A helical minibinder for the bacterial bleomycin resistance protein

We begin with a 67-residue binder that lays its second and third helices against our target, the bleomycin resistance protein. All structures and binding effects here are computed; none is measured.

The target: MTETFTAVPILRIFDEATALAFYRDFLGFVIDWRHQTGDQGPVYLQISRNGMRLHLTGHHGDCTPGSTVFVAATGLAAYHADLTAKDYPFNRPGLEPAPWGGMVMEVTDPFANRLRFWEEETQK

The starting design: NFKKEFENEFKEYIEKYDDKDFYKLEKKGYELIKKLIKSYYGGLDYEQYLELMKIFIKLVEEYEKNN

Structure prediction before any mutation:
């Protein structure tokens, strides 16, 4: 028997509207499902884009705030161009060569979480 | 100065806070950050915003240790 595991990072958020402006409206994630404790309590969401899944939690204690997620990517230059074309009021990420090869785009969300996208160097 | 403004206002709220609901406390703290950003819209850069988040997280952690 061969086990199959798929990791889903959990990131801490402090305001749903602010999180969705960043993840859905800026980064282009879709909301897969949403739970809320009561009418006014913390939310817990799954978001996804092109095979990447994340959880966003408003619950105190679910995870340490300010986490970093490394994201192996393809098509990163095109994604960076799409983001640069948007008029998001904060963080306009750069696309830079990595010291170990390939290209890196690091995006910091409104809660100090970071997504570090990396695209492997193509064949010479 | 913006950091001191946030720090003083949130500390004042924490001193008067007599609930055990961390969600309510964190909601208030983040609302204060949003209020400050809105007041300085176009004036605060992203690095200043992240400094506020660090102060906010630290103050909540200190409250948790003492309560």
């Amino acid at each position: 028997m061969t086990e199959t595991f798929t990791a889903v990072p959990i990131l801490r958020i402090f305001d749903e509207a602010t999180a969705l402006a960043f993840y859905r409206d800026f980064l282009g994630f879709v909301i897969d499902w949403r739970h809320q404790t009561g009418d006014q309590g913390p939310v817990y969401l799954q978001i996804s884009r092109n095979g990447m899944r994340l959880h966003l939690t408003g619950h105190h204690g679910d995870c340490t705030p300010g986490s970093t997620v490394f994201v192996a990517a393809t098509g990163l230059a095109a994604y960076h161009a799409d983001l640069t074309a948007k008029d998001y009021p904060f963080n306009r990420p750069g696309l830079e060569p990595a010291p170990w090869g390939g290209m890196v785009m690091e995006v910091t969300d409104p809660f100090a979480n970071r997504l570090r996208f990396w695209e492997e160097e193509t064949q010479k | 100065n913006f950091k001191k403004e946030f720090e003083n206002e949130f500390k004042e709220y924490i001193e008067k806070y007599d609930d055990k609901d961390f969600y309510k406390l964190e909601k208030k703290g983040y609302e204060l950050i949003k209020k400050l950003i809105k007041s300085y819209y176009g004036g605060l850069d992203y690095e200043q915003y992240l400094e506020l988040m660090k102060i906010f997280i630290k103050l909540v952690e200190e409250y948790e240790k003492n309560n």

On the binder's helix 2, Glu26 and Lys34 form salt bridges with target Arg12 and Asp15, respectively, while Tyr30 nestles against target Phe14 and Phe111. On helix 3, Met53 and Phe56 also meet target Phe14, and Tyr46 hydrogen-bonds to the target backbone at Thr108 and Asp109. Every replacement is in the binder, and each mutant is compared with the best so far, our working design.

1. When p.Lys34Arg, p.Tyr46Glu and p.Phe56Asp are introduced, predicted binding declines sharply. The binder sits differently: Glu46 loses the tyrosine's contacts, Arg34 meets target Asp15 without a salt bridge, and Asp56 leaves target Phe14 to pair with target Arg12. Trading aromatic rings for acids probably costs hydrophobic contact. We keep the starting design.

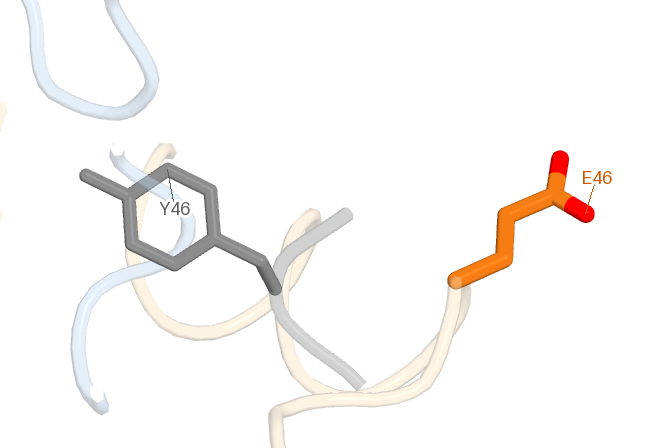
Here is p.Tyr46Glu with the old binder laid onto the new pose, old side chain gray and new orange; target residues, blue elsewhere, are too distant to draw. Throughout, dashed lines are the polar contacts of just the one model drawn; only those that persist from model to model count as bonds in the text.

2. For the mutant p.Ile37Tyr, the computed verdict is stabilizing for binding. On helix 2, isoleucine only grazes target Phe90, whereas tyrosine rests against it. That aromatic contact seems to outweigh the loss of binder Tyr30's hydrogen bond to the backbone of target Pro110. This becomes the working design.

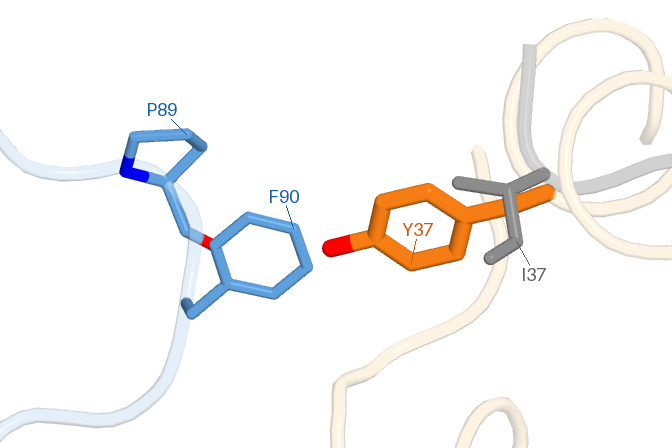
We see p.Ile37Tyr beside target Pro89 and Phe90.

3. If p.Phe22Tyr, p.Tyr23Arg and p.Ile57Gly are tested together, they are expected to come out far behind the working design. The original side chains touch target His60, Gly41 with Pro42, and Pro65, respectively. The mutant cannot be placed reliably, so we have no new contacts to read, though glycine may weaken helix 3. We discard it.

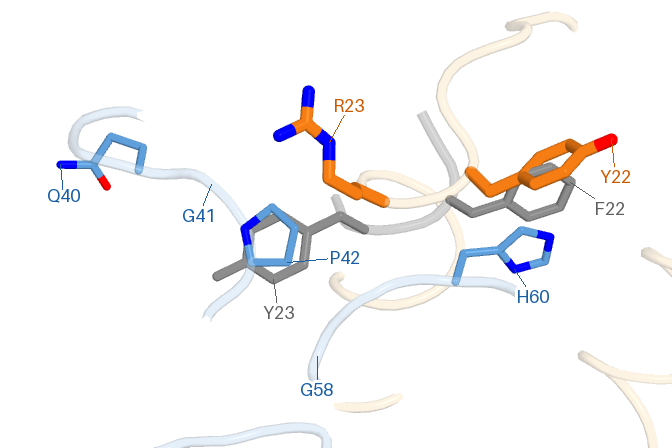
Here are p.Tyr23Arg and p.Phe22Tyr near target Gly41, Pro42 and His60.

4. Provided p.Lys34Leu is present, the binder's hold is predicted to loosen. Uncharged leucine gives up the salt bridge with target Asp15 and merely brushes target Thr18, apparently a poor exchange here. Lysine stays.

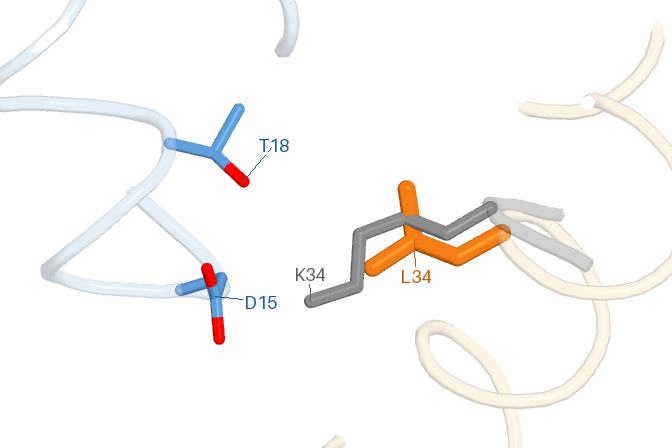
This is p.Lys34Leu beside target Asp15 and Thr18.

5. Bearing p.Lys34Arg, p.Val60Ala and p.Glu64Ile, the binder is predicted to bind far less strongly. It shifts, and arginine, despite its charge, misses target Asp15. Late in helix 3, Ala60 makes no lasting contact, and Ile64 touches target His60 without glutamate's hydrogen bond. Binder Glu26 loses that histidine too. These polar losses may add up, and we drop the mutant.

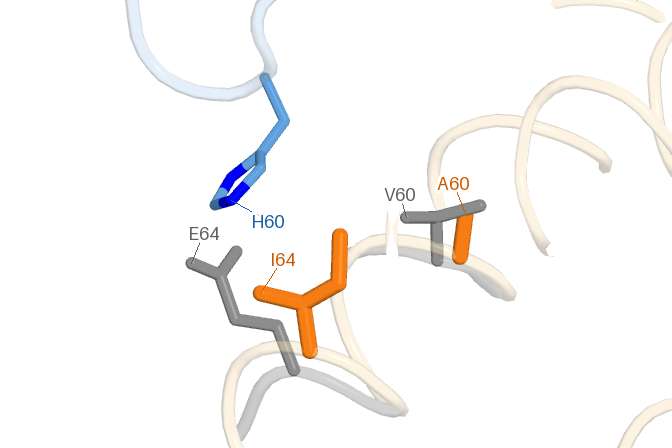
We see p.Glu64Ile and p.Val60Ala near target His60, with the old binder laid onto the new pose.

6. When p.Phe22Met is introduced, predicted binding holds steady. Methionine leans on target His60 from helix 2 as phenylalanine does, suggesting that a flexible hydrophobic chain can stand in for the ring. The working design is unchanged.

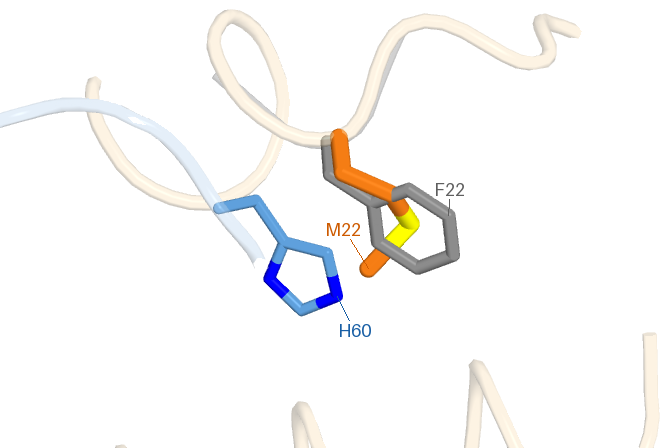
Here is p.Phe22Met beside target His60.

7. For p.Lys4Glu, p.Tyr37Val and p.Tyr49His together, the computed verdict is stabilizing for binding. On helix 3, His49 keeps the hydrogen bond to the backbone of target Pro110, but both it and Val37 give up target Phe90. Position 4, on helix 1, has no stable target contact either way. The contacts do not explain this gain. We carry all three forward.

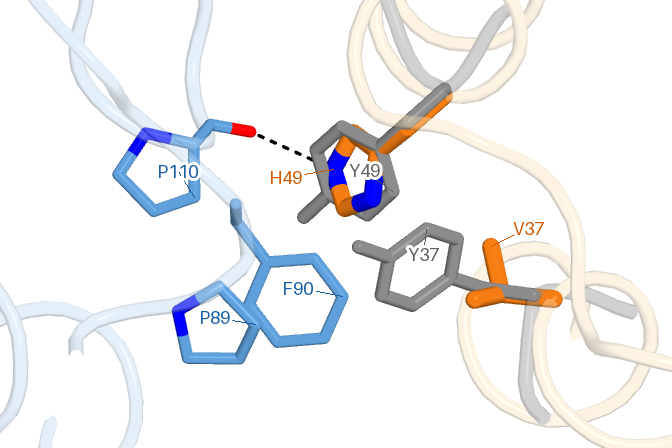
These are p.Tyr49His and p.Tyr37Val with target Pro89, Phe90 and Pro110.

8. If we test p.Tyr23Val, p.Lys34Asn and p.Phe56Leu, the prediction puts them far behind the working design. On helix 2, Val23 keeps target Pro42 and reaches target His60 but loses target Gly41. Asn34 drops the salt bridge, while Leu56 still meets target Phe14. Smaller side chains and lost charge may both contribute. We keep none.

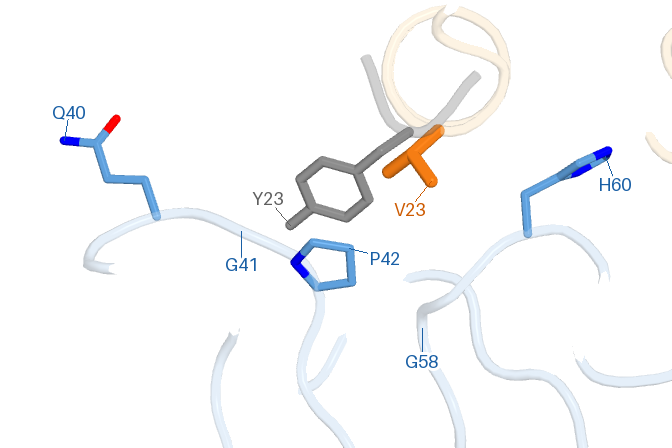
Here is p.Tyr23Val near target Gly41, Pro42 and His60.

9. With p.Glu31Ala, p.Ile57Val and p.Glu64Asp present, the modelled hold stays about the same. On helix 3, Val57 still touches target Pro65 and Asp64 still hydrogen-bonds to target His60; position 31, on helix 2, stays out of steady contact. The shorter side chains apparently suffice, but the working design stands.

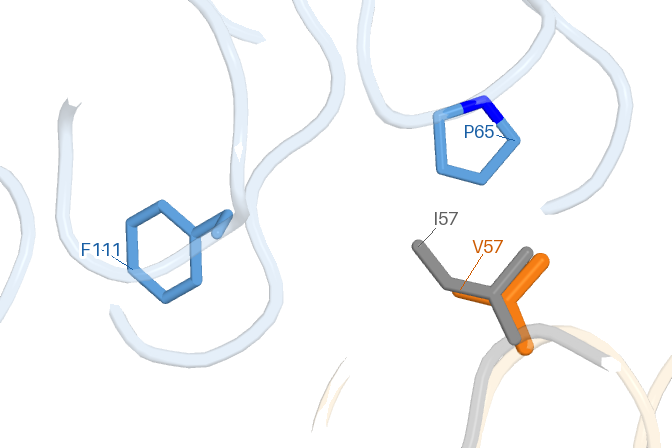
We see p.Ile57Val with target Pro65 and Phe111.

10. Bearing p.Phe22Ser, p.Glu26Leu and p.Leu50Ile, the binder is expected to bind less strongly. Ser22 lets go of target His60, and Leu26 loses both the salt bridge to target Arg12 and the hydrogen bond to that histidine. On helix 3, Ile50 adds contact with target Pro110 and Ala112, and binder Glu64 picks up target Arg12, seemingly without repaying the losses. We set this mutant aside.

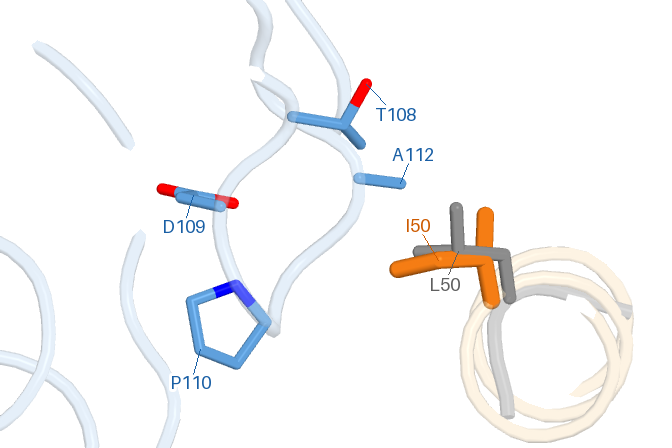
This is p.Leu50Ile among target Thr108, Asp109, Pro110 and Ala112.

11. When p.Lys34Glu, p.Tyr46His and p.Val60Phe enter the working design, predicted binding falls steeply. His46 remains against target Phe90, Asn91 and Thr108 but lacks tyrosine's backbone hydrogen bonds, perhaps for want of reach. Glu34 loses the salt bridge and may repel target Asp15. Although Phe60 now lies against target His60, we reject the combination.

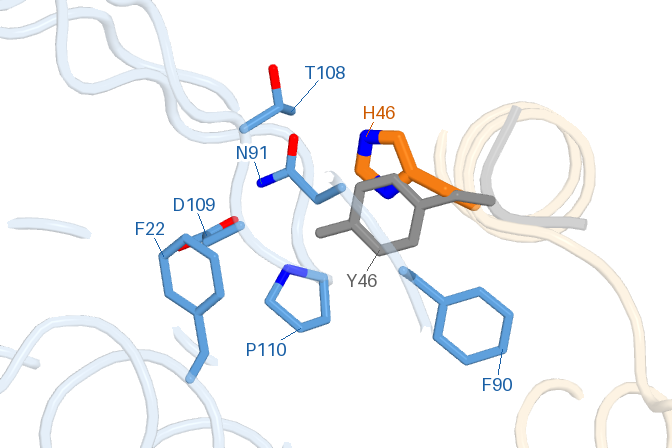
Here is p.Tyr46His with target Phe90, Asn91, Thr108 and Asp109.

12. For p.Phe2Tyr, p.Tyr30Phe and p.Phe56Leu, the computed verdict is destabilizing for binding. Position 2, on helix 1, stays off the interface, Phe30 keeps the same neighbours, and Leu56 still touches target Phe14. The contacts offer no clear cause, though leucine may cover that ring less well. Nothing carries forward.

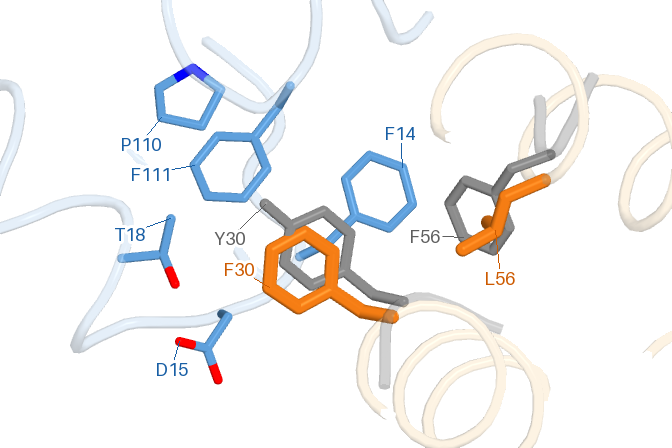
We see p.Tyr30Phe and p.Phe56Leu near target Phe14, Thr18 and Phe111.

13. If p.Glu26Arg, p.Tyr30Phe and p.Tyr46Phe are tested, they are expected to finish far behind. No trustworthy arrangement emerges, so we reason from the old contacts. Arg26 would bring like charge toward target Arg12, and Phe46 lacks the hydroxyl for bonding to the target backbone. Either could hurt, and we keep the working design.

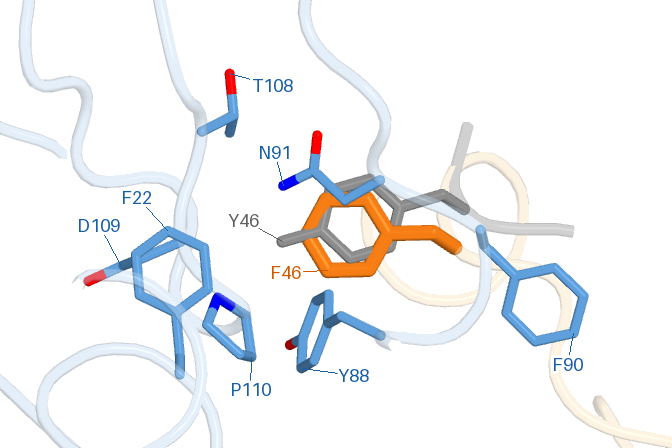
This is p.Tyr46Phe among target Phe90, Asn91, Thr108 and Asp109.

14. With p.Glu64Asp alone, the binder's predicted hold is essentially unchanged. Aspartate preserves the hydrogen bond to target His60 and also rests against it. As mutant 9 suggests, either acid seems to serve here. We retain glutamate.

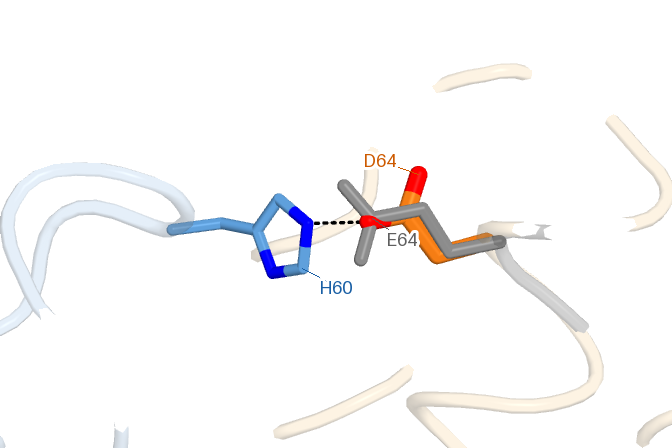
Here is p.Glu64Asp beside target His60.

15. Bearing p.Glu26Gln, p.Leu50Ala and p.Phe56Tyr, the binder is modelled as binding far less strongly. Gln26 reduces the salt bridge with target Arg12 to a hydrogen bond and loses target His60. Ala50 falls short of target Thr108, and binder His49 loses its bond to the target backbone, while Tyr56 stays on target Phe14. Lost charge and bulk are both plausible causes. We discard the mutant.

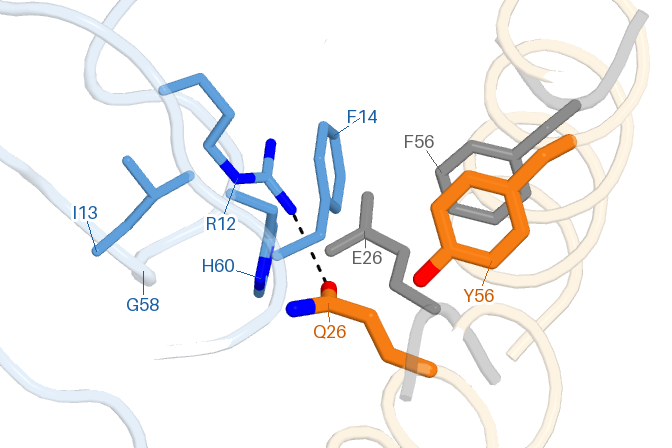
These are p.Glu26Gln and p.Phe56Tyr near target Arg12, Phe14 and His60.

16. When p.Asn8Lys, p.Phe22Met and p.Lys34Leu are introduced, predicted binding improves. Lys8, on helix 1, makes no lasting target contact, Met22 keeps target His60, and Leu34 gives up the salt bridge, only skimming target Asp15 and Thr18. Elsewhere, binder Tyr30 regains its hydrogen bond to the backbone of target Pro110, and binder Glu47 gains one to target Asn91, which may explain the improvement. Recall that, tried singly on an earlier design, Met22 is predicted neutral and Leu34 harmful, so we cannot credit any one replacement. All three join the working design.

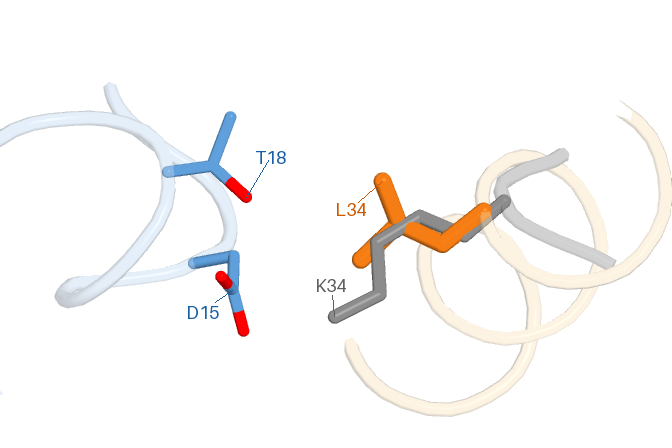
We see p.Lys34Leu with target Asp15 and Thr18.

17. For p.Asn1Gly, p.Tyr30Phe and p.Ser39Thr, the computed verdict is neutral for binding. Position 1, at the chain's tip, and position 39, on helix 2, remain off the interface. Phe30 loses the hydrogen bond to target Pro110 but keeps its other neighbours, suggesting that the ring matters more than the hydroxyl. The working design stands.

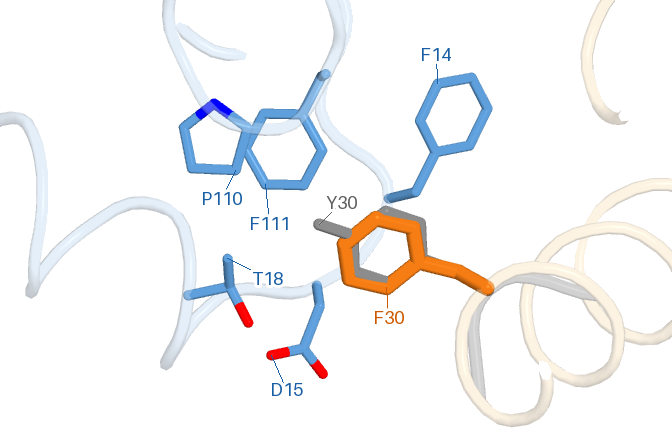
Here is p.Tyr30Phe near target Phe14, Pro110 and Phe111.

Our best design is therefore mutant 16, predicted to bind far better than the start. It carries p.Lys4Glu, p.Asn8Lys, p.Phe22Met, p.Lys34Leu, p.Ile37Val and p.Tyr49His.

Its sequence: NFKEEFEKEFKEYIEKYDDKDMYKLEKKGYELILKLVKSYYGGLDYEQHLELMKIFIKLVEEYEKNN

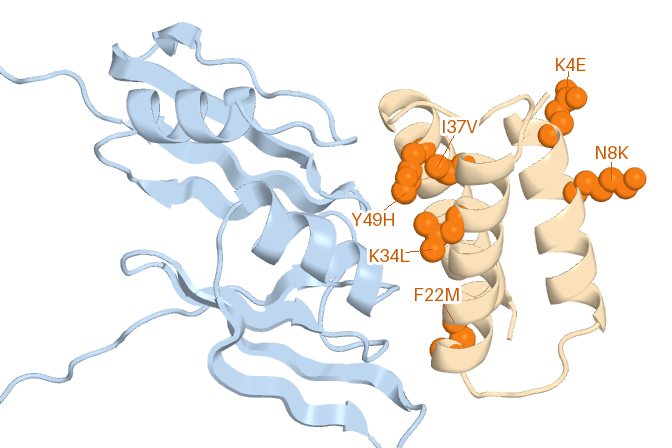
The whole final complex shows the target pale blue, the binder pale orange, and side chains that differ from the start as orange spheres.

So what does this target want? On the binder's helix 2, the predictions favor glutamate at 26 for target Arg12 and His60, an aromatic ring at 30 against target Phe14 and Phe111, tyrosine at 23 over target Gly41 and Pro42, and methionine or phenylalanine at 22. Position 34 depends on context: its salt bridge appears useful in one design, yet the best does without it.

On helix 3, they favor tyrosine at 46 and histidine or tyrosine at 49, both bonding to the target backbone. They also favor a hydrophobic face of Leu50, the untested Met53, Phe56 and isoleucine or valine at 57, with either acid at 64 for target His60.

They disfavor removing or reversing the charge at 26, replacing the tyrosines at 23 and 46 or the phenylalanine at 56, and cutting the hydrophobic face down to alanine or glycine. Those warnings come from combined replacements, so each position's share remains an inference.